# Shaping a Minibinder for a Phage Tail Assembly Chaperone

The target is a phage tail assembly chaperone protein (E, or 41 or 14) from Insolitispirillum peregrinum, or possibly one domain of it. Its binding site is largely helical and combines hydrophobic side chains with polar groups and exposed loop backbone.

Target sequence: MNDDSSQAMSSADPSLYAVSLGSPVHLNGATYHTLHLRPPTVGDQLDAVKPGMSNAEAELALITRLTGVPLEVIRQLLLTDYHRLQEILLGFFSRTPGTSAGT

Starting minibinder, 90 residues: DLLEQLEEVEELVEDALDEARAQGDPAFDDLEEELEEIYEDVRRVKRKVRRAERRGESLDEYRMDVMGLAIKYATAFIVLQELKAAKAAQ

Co-folded model of the target and the binder:
């Protein structure tokens, strides 16, 4: 067995970073019932978020990168489903990421 | 709570601005401009959210603003650390 983990099972864990859509989205013959949002890496932030973006541009660029679905899927979400994605995403950025002693 | 998040982002941006300015190095000028824009925008959005709360209006339209500001701050903080590390290596 190797000592690094291995499978991306934790990044696809539906219980921590998943939103089961109250209204599934249909796009190009596919149906999306659940979206999975992985935590961003430093590279994700630097690649998705550029100086001068509007607030909406920054959020949508990062969400499409972290969910791996086309922006058009995100645009079709019910607001209540989208708000659940936003709550997960806010959890990544709240509580002072640079403050090691925070809680 | 959107106001709590905005207040947290505001403090973080102020701290990052102070740190960037304390470097006294032109390499930080573009970062300072971005942080200043984020700071000003945080304050504008706070006023809008407070007004909407007093009126009992939905806050849904402000969620992208709050999230976008937090995201932009997080990236600016990364850039700050990278510039500081590059300066220290000189």
């Amino acid at each position: 067995m190797n000592d690094d983990s291995s499978q991306a099972m934790s990044s696809a864990d539906p219980s921590l970073y998943a939103v089961s859509l109250g209204s599934p989205v249909h796009l190009n013959g596919a149906t999306y019932h659940t979206l999975h949002l992985r935590p961003p890496t430093v590279g994700d932030q630097l690649d998705a978020v550029k100086p001068g973006m509007s607030n909406a541009e920054a959020e949508l660029a990062l969400i499409t990168r972290l969910t791996g679905v086309p922006l058009e899927v995100i645009r079709q979400l019910l607001l209540t489903d989208y708000h659940r994605l936003q709550e997960i995403l806010l959890g990544f950025f709240s509580r002072t990421p640079g403050t090691s002693a925070g809680t | 709570d959107l106001l709590e998040q905005l207040e947290e982002v505001e403090e973080l941006v102020e701290d990052a601005l102070d740190e960037a300015r304390a470097q006294g190095d032109p390499a930080f000028d573009d970062l300072e401009e971005e942080l200043e824009e984020i700071y000003e925008d945080v304050r504008r959005v706070k006023r809008k959210v407070r007004r909407a709360e007093r009126r009992g209006e939905s806050l849904d339209e402000y969620r992208m603003d709050v999230m976008g500001l937090a995201i932009k701050y997080a990236t600016a903080f990364i850039v700050l650390q990278e510039l500081k590390a590059a300066k220290a290596a000189q």

All structures and binding effects here are computational predictions, with no experimental measurements behind them.

The binder initially rests its third helix across the site. Binder M67, I71 and I78 meet a surface that includes target V42, L46, V49, L62, L89, L90 and F93, while binder D41, D65 and K72 hydrogen-bond to target N55. Each candidate introduces mutations into the template, meaning the best binder so far.

## The rim and the surface around target L46

Should the binder carry E37S and E82Q, its predicted affinity for the target will rise. Binder position 37, in helix 2, has no lasting target contact before or after, and position 82, in helix 3, only grazes target L46 in either form. Both mutations remove negative charge, but the contacts do not explain the gain. This candidate becomes the template.

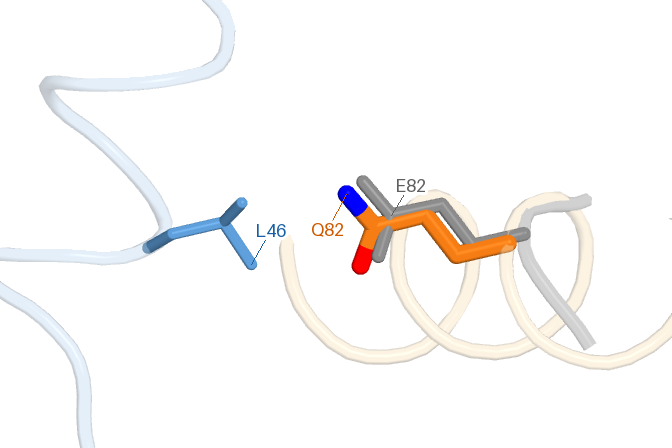
E82Q is shown beside target L46, with the old side chain gray, the new one orange and the target blue. The close-ups each come from a single predicted structure, whose polar contacts are dashed; a bond that most other predictions lack is treated as absent in the text.

When it comes to D65P and I78E, modelled binding gets far worse, and the template stands. These helix 3 mutations remove an aspartate bonded to target N55 and an isoleucine nestled against target V42, Q45 and L46. The candidate cannot be placed reliably. Proline may distort the helix, and glutamate probably suits the greasy patch poorly.

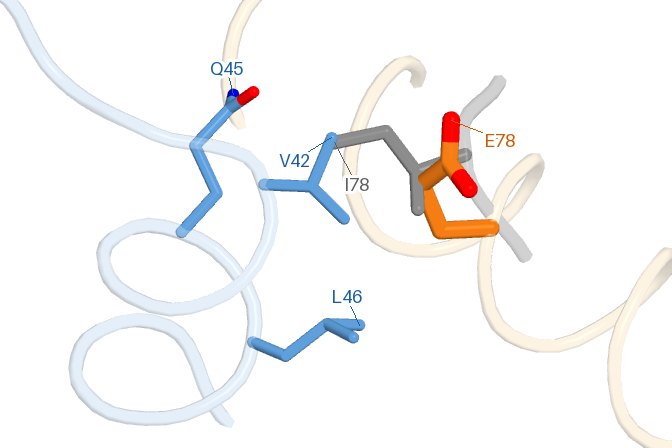
I78E is shown with target V42, Q45 and L46.

E34P with D65N is likely a large setback for predicted binding, and neither is kept. Binder E34, in helix 2, lies against target P51 and bonds to the backbone of target G52; proline does neither. Binder N65 still bonds to target N55, although without a charge, and binder T75 loses its bond to the backbone of target Q45. Losing the loop contacts is a plausible cause, but D65N may contribute.

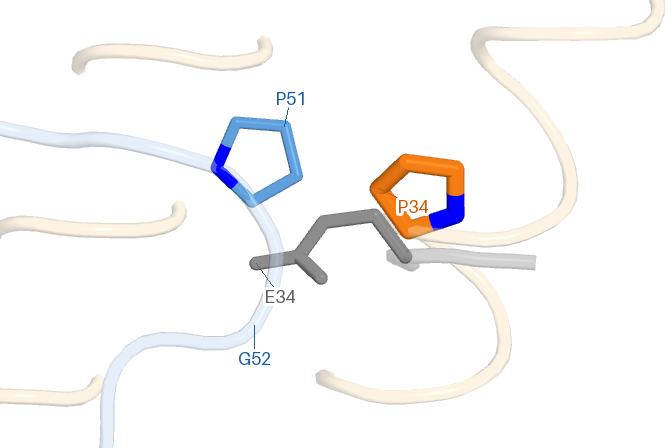
E34P is shown with target P51 and G52.

E8D appears to have essentially no effect on computed binding. Neither acid at this helix 1 position holds a steady target contact, so shortening the side chain presumably costs little. The template retains E8.

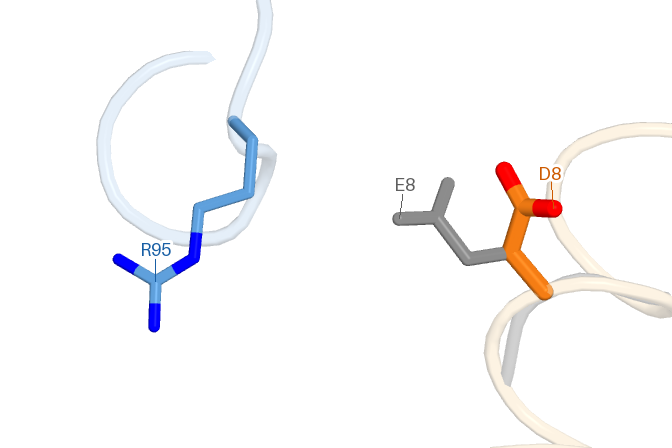
E8D is shown with target R95.

## Around target N55 and out to the periphery

The predicted consequence of G68S and I78M is greatly weakened binding, and the pair is discarded. Binder G68, in helix 3, skims target N55, A58 and E59, where even serine may lack room. Methionine remains hydrophobic but gives up the branched shape that fits target V42, Q45 and L46. With no dependable model of the complex, both explanations are tentative.

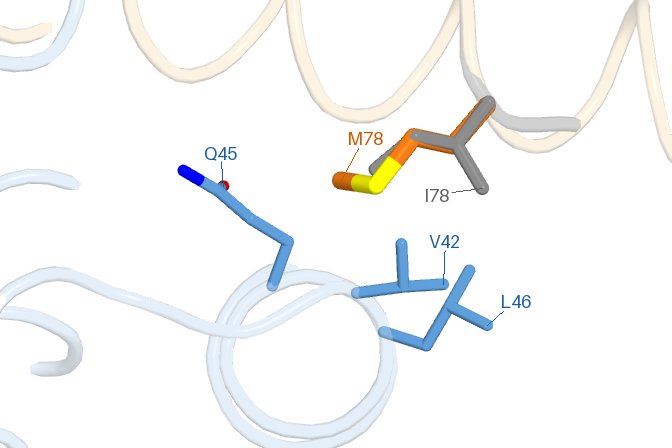
I78M is shown with target V42, Q45 and L46, with the candidate laid onto the template's pose.

Should the binder carry E8N and L69R, its expected affinity will fall sharply. Binder E8 has no steady partner here, whereas L69, in helix 3, leans on target N55. No convincing arrangement emerges, perhaps because a long, charged arginine disturbs the hydrogen bonds around that asparagine. The template is unchanged.

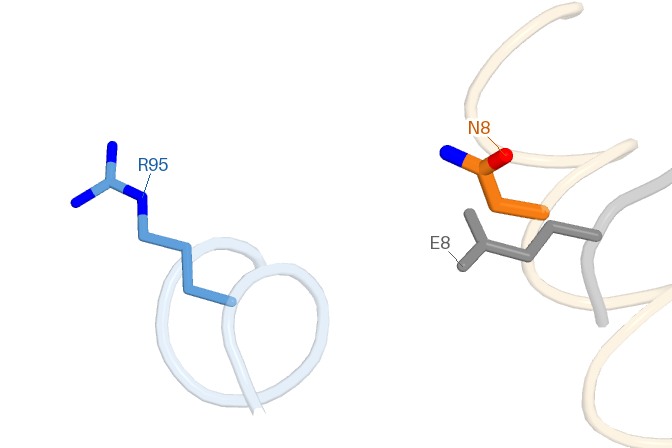
E8N is shown with target R95.

When it comes to E19D and Q82E, predicted binding stays about where it was, and neither is adopted. Binder position 19, in helix 1, remains without a stable contact, and position 82 still brushes target L46. Elsewhere, binder D60 gains contact with target H83. Since glutamate returns at little apparent cost, the earlier gain may owe more to E37S, although no candidate tests it alone.

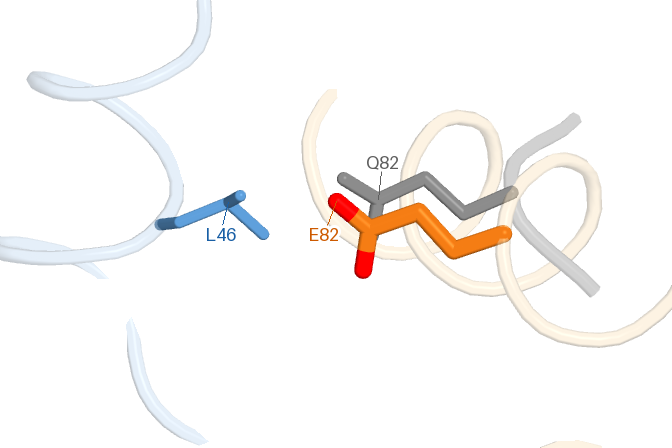
Q82E is shown with target L46.

R63N with D65Y is likely a severe setback, as the computation finds no credible binding mode. Binder R63, in helix 3, rests on and bonds to target H83 and forms a salt bridge with target E87. Asparagine lacks that reach and charge, while tyrosine may crowd target N55 where aspartate bonded to it. Both mutations are dropped.

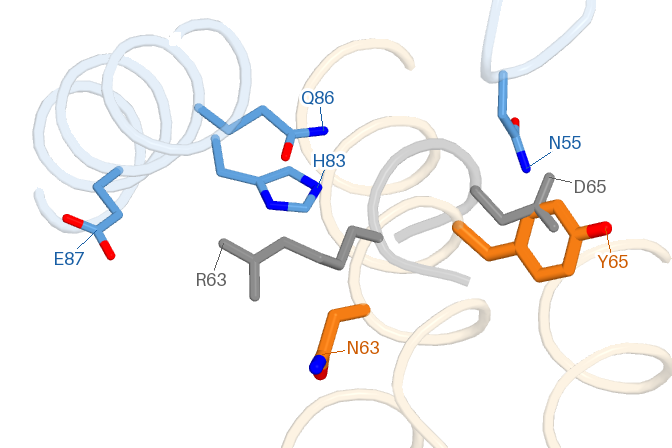
R63N and D65Y are shown with target N55, H83, Q86 and E87.

M64K with K72Y appears to impair modelled binding greatly, so the template stays. In helix 3, binder M64 contacts target A56, E59 and Y82, while binder K72 lies against target A58 and bonds to target N55 and the M53 backbone. The new contacts are uncertain. A rigid tyrosine probably cannot reproduce lysine's hydrogen bonds, and a charge at position 64 may add a penalty.

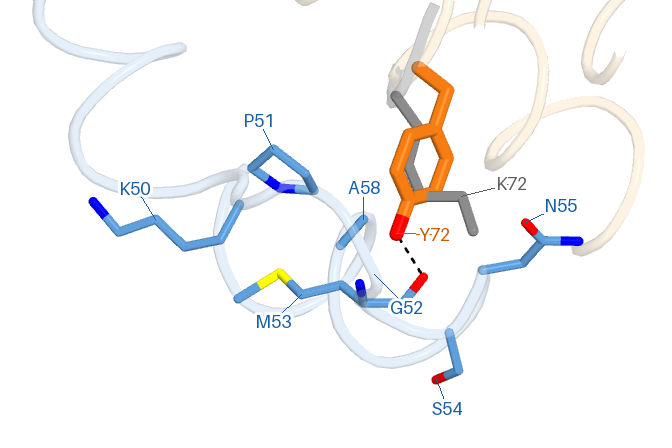
K72Y is shown with target K50 through N55 and A58.

The expected consequence of D1S and E11R is preserved binding. These positions, at the binder's amino terminus and in helix 1, engage the target steadily in neither form, which may explain their tolerance of altered charge. Neither mutation is carried forward.

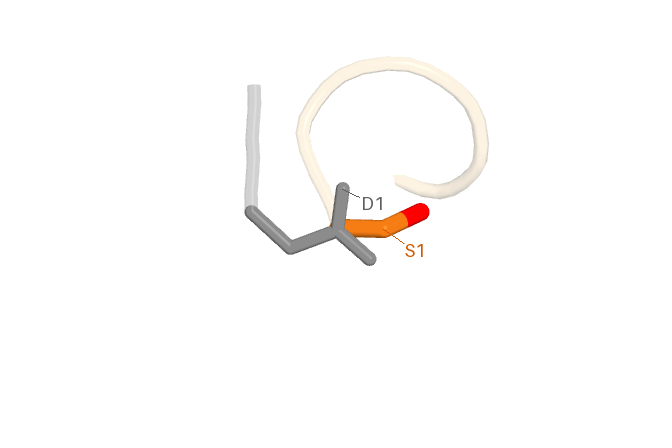
D1S is shown with no target residue near enough to draw.

Should the binder carry D41H and A74T, its predicted affinity will fall steeply. Binder D41 reaches from helix 2 to hydrogen-bond with target N55, which histidine merely grazes. In helix 3, threonine keeps alanine's contact with target F93 and adds target Q45. The lost bond, the added bulk or both may be responsible, and the candidate is set aside.

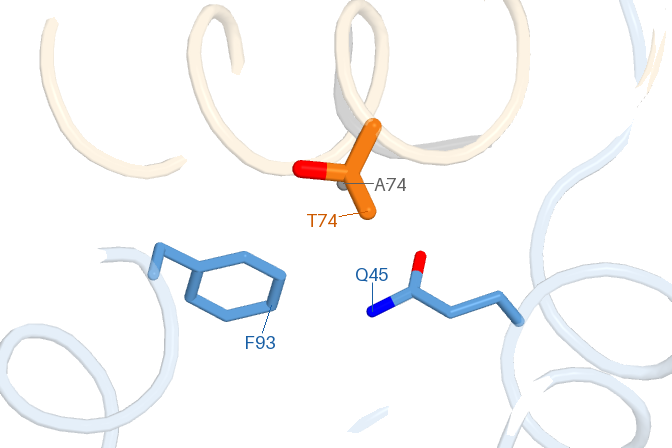
A74T is shown with target Q45 and F93.

## The central face around target E59 and F93

Now, when it comes to M64T, predicted binding gets better. Threonine gives up methionine's contact with target Y82, stays against target A56 and E59, and forms hydrogen bonds to target E59 and Q86. Binder E8 also settles against target R95. This lone mutation earns the credit, probably because its hydroxyl satisfies polar groups that methionine cannot. It enters the template.

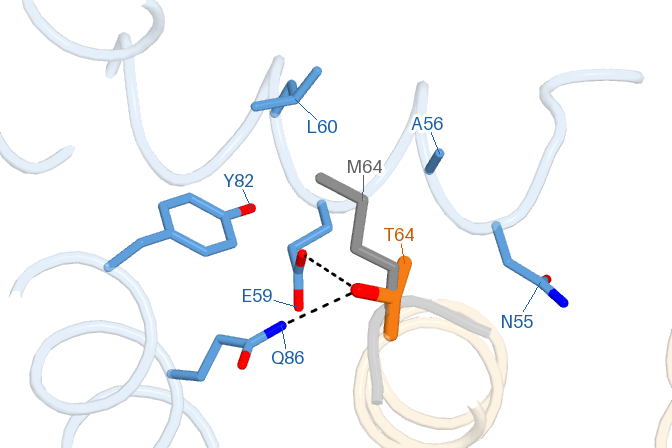
M64T is shown with target N55, A56, E59, L60, Y82 and Q86.

T64F with I71R is likely a major setback for computed binding, and the pair is rejected. Phenylalanine has no hydroxyl to offer target E59 and Q86. Binder I71, in helix 3, sits among target V49, A58, E59, L62 and F93, a mostly nonpolar pocket where burying arginine is probably costly despite the nearby acid. No trustworthy complex is obtained.

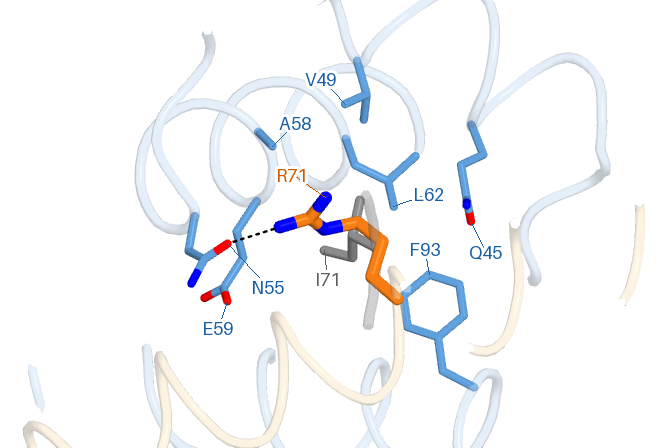
I71R is shown with target residues including V49, A58, E59, L62 and F93.

Q5K with T75L appears to impair predicted binding severely, and neither is retained. Binder Q5, in helix 1, touches target L90. Binder T75, in helix 3, rests against target V49 and bonds to both the backbone and side chain of target Q45. Leucine's larger side chain cannot make those bonds, a plausible cause, though the candidate's placement is unresolved and Q5K may also matter.

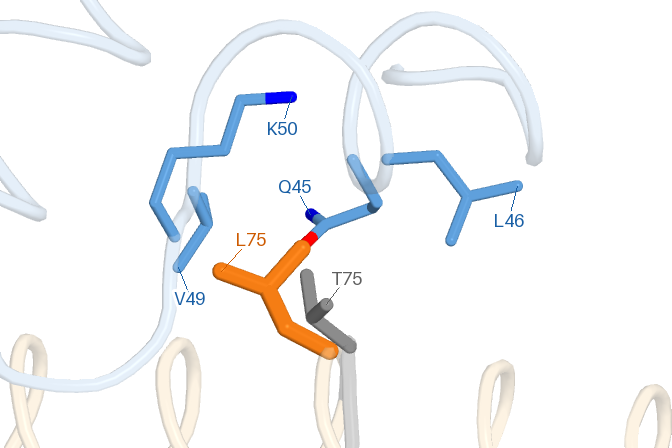
T75L is shown with target Q45, L46, V49 and K50, with the candidate laid onto the template's pose.

The computed consequence of E8L and M67R is much weaker binding, so the template holds. Binder E8 loses its packing, salt bridge and backbone bond with target R95, and leucine only skims target G98. Arginine at binder position 67 pairs with target E59, bonds to target Q86 and still touches target L90, but abandons methionine's contacts with target L89 and F93. Binder T64 also loses target E59, and binder Q5 loses target L90. The new salt bridge may therefore displace more than it supplies.

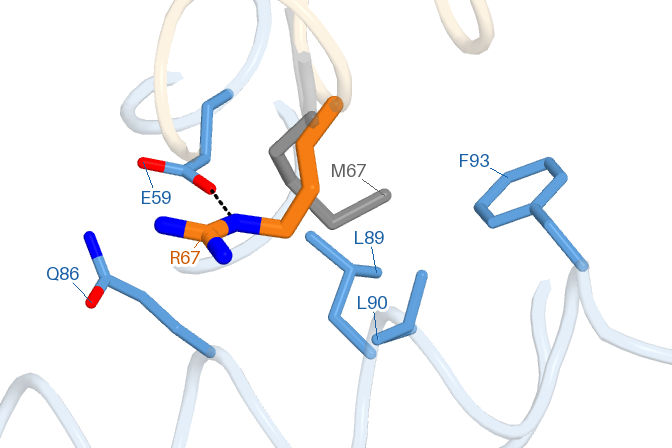
M67R is shown with target E59, Q86, L89, L90 and F93.

Should the binder carry G68S and I71V, its modelled affinity will plunge. Serine may crowd target N55 and A58, while the smaller valine may underfill the pocket lined by target V49, L62 and F93. No reliable structure distinguishes these possibilities, and both mutations are left behind.

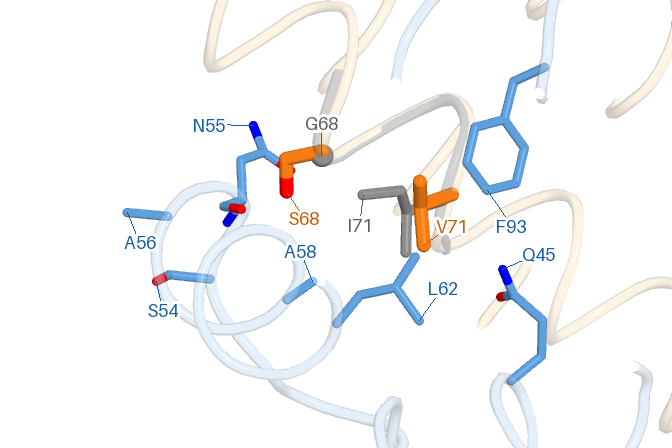
I71V and G68S are shown near target N55, A58, L62 and F93, with the candidate laid onto the template's pose.

When it comes to Q5E and M67L, predicted binding gets better, and both join the template. Binder position 5 shifts from target L90 to target S94. Leucine keeps methionine's contacts with target E59, L89 and L90 and exchanges target F93 for Q86. A less flexible hydrophobic side chain may fit at lower cost, but the two contributions cannot be separated.

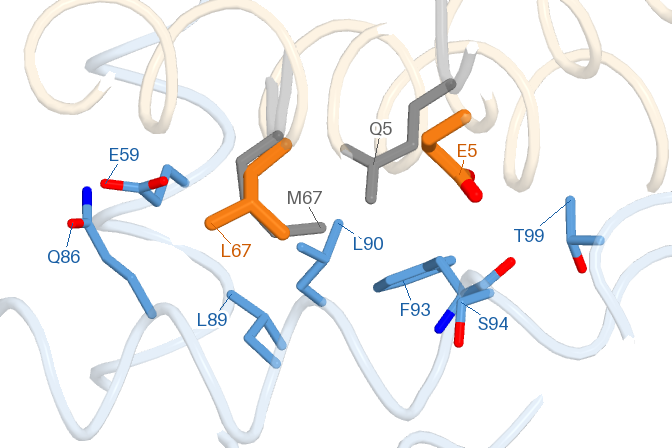
M67L and Q5E are shown with target E59, Q86, L89, L90, F93, S94 and T99.

## The whole interface

The best design carries Q5E, E37S, M64T, M67L and E82Q, and it is predicted to bind far better than the starting minibinder.

Final sequence: DLLEELEEVEELVEDALDEARAQGDPAFDDLEEELESIYEDVRRVKRKVRRAERRGESLDEYRTDVLGLAIKYATAFIVLQQLKAAKAAQ

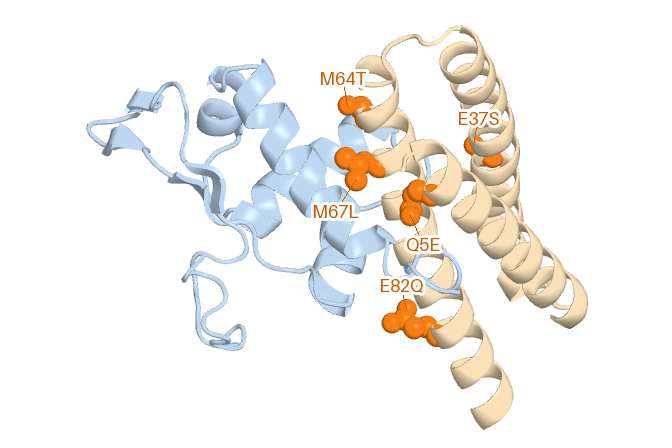
The final complex is shown with the target pale blue, the binder pale orange and the side chains that differ from the start as orange spheres.

The predictions favor a binder whose third helix presents hydrophobic L67, I71 and I78 to the target's nonpolar surface, with small residues at 68 and 74. They also favor short hydroxyl side chains alongside, with binder T64 bonding to target E59 and Q86, and binder T75 to target Q45. Binder D41, D65 and K72 supply hydrogen bonds to target N55, with binder L69 packed beside it. At the edges, binder E34 holds the target loop at P51 and G52, and the long, positive binder R63 reaches target H83 and E87.

The predictions disfavor charge at binder positions 67, 71 and 78, proline at helical contact positions, and replacements that crowd target N55 or remove its partners. Even conservative changes on the central face deserve caution, whereas positions without steady contacts seem more tolerant. Because these warnings come from paired mutations, each remains an inference about the individual residue.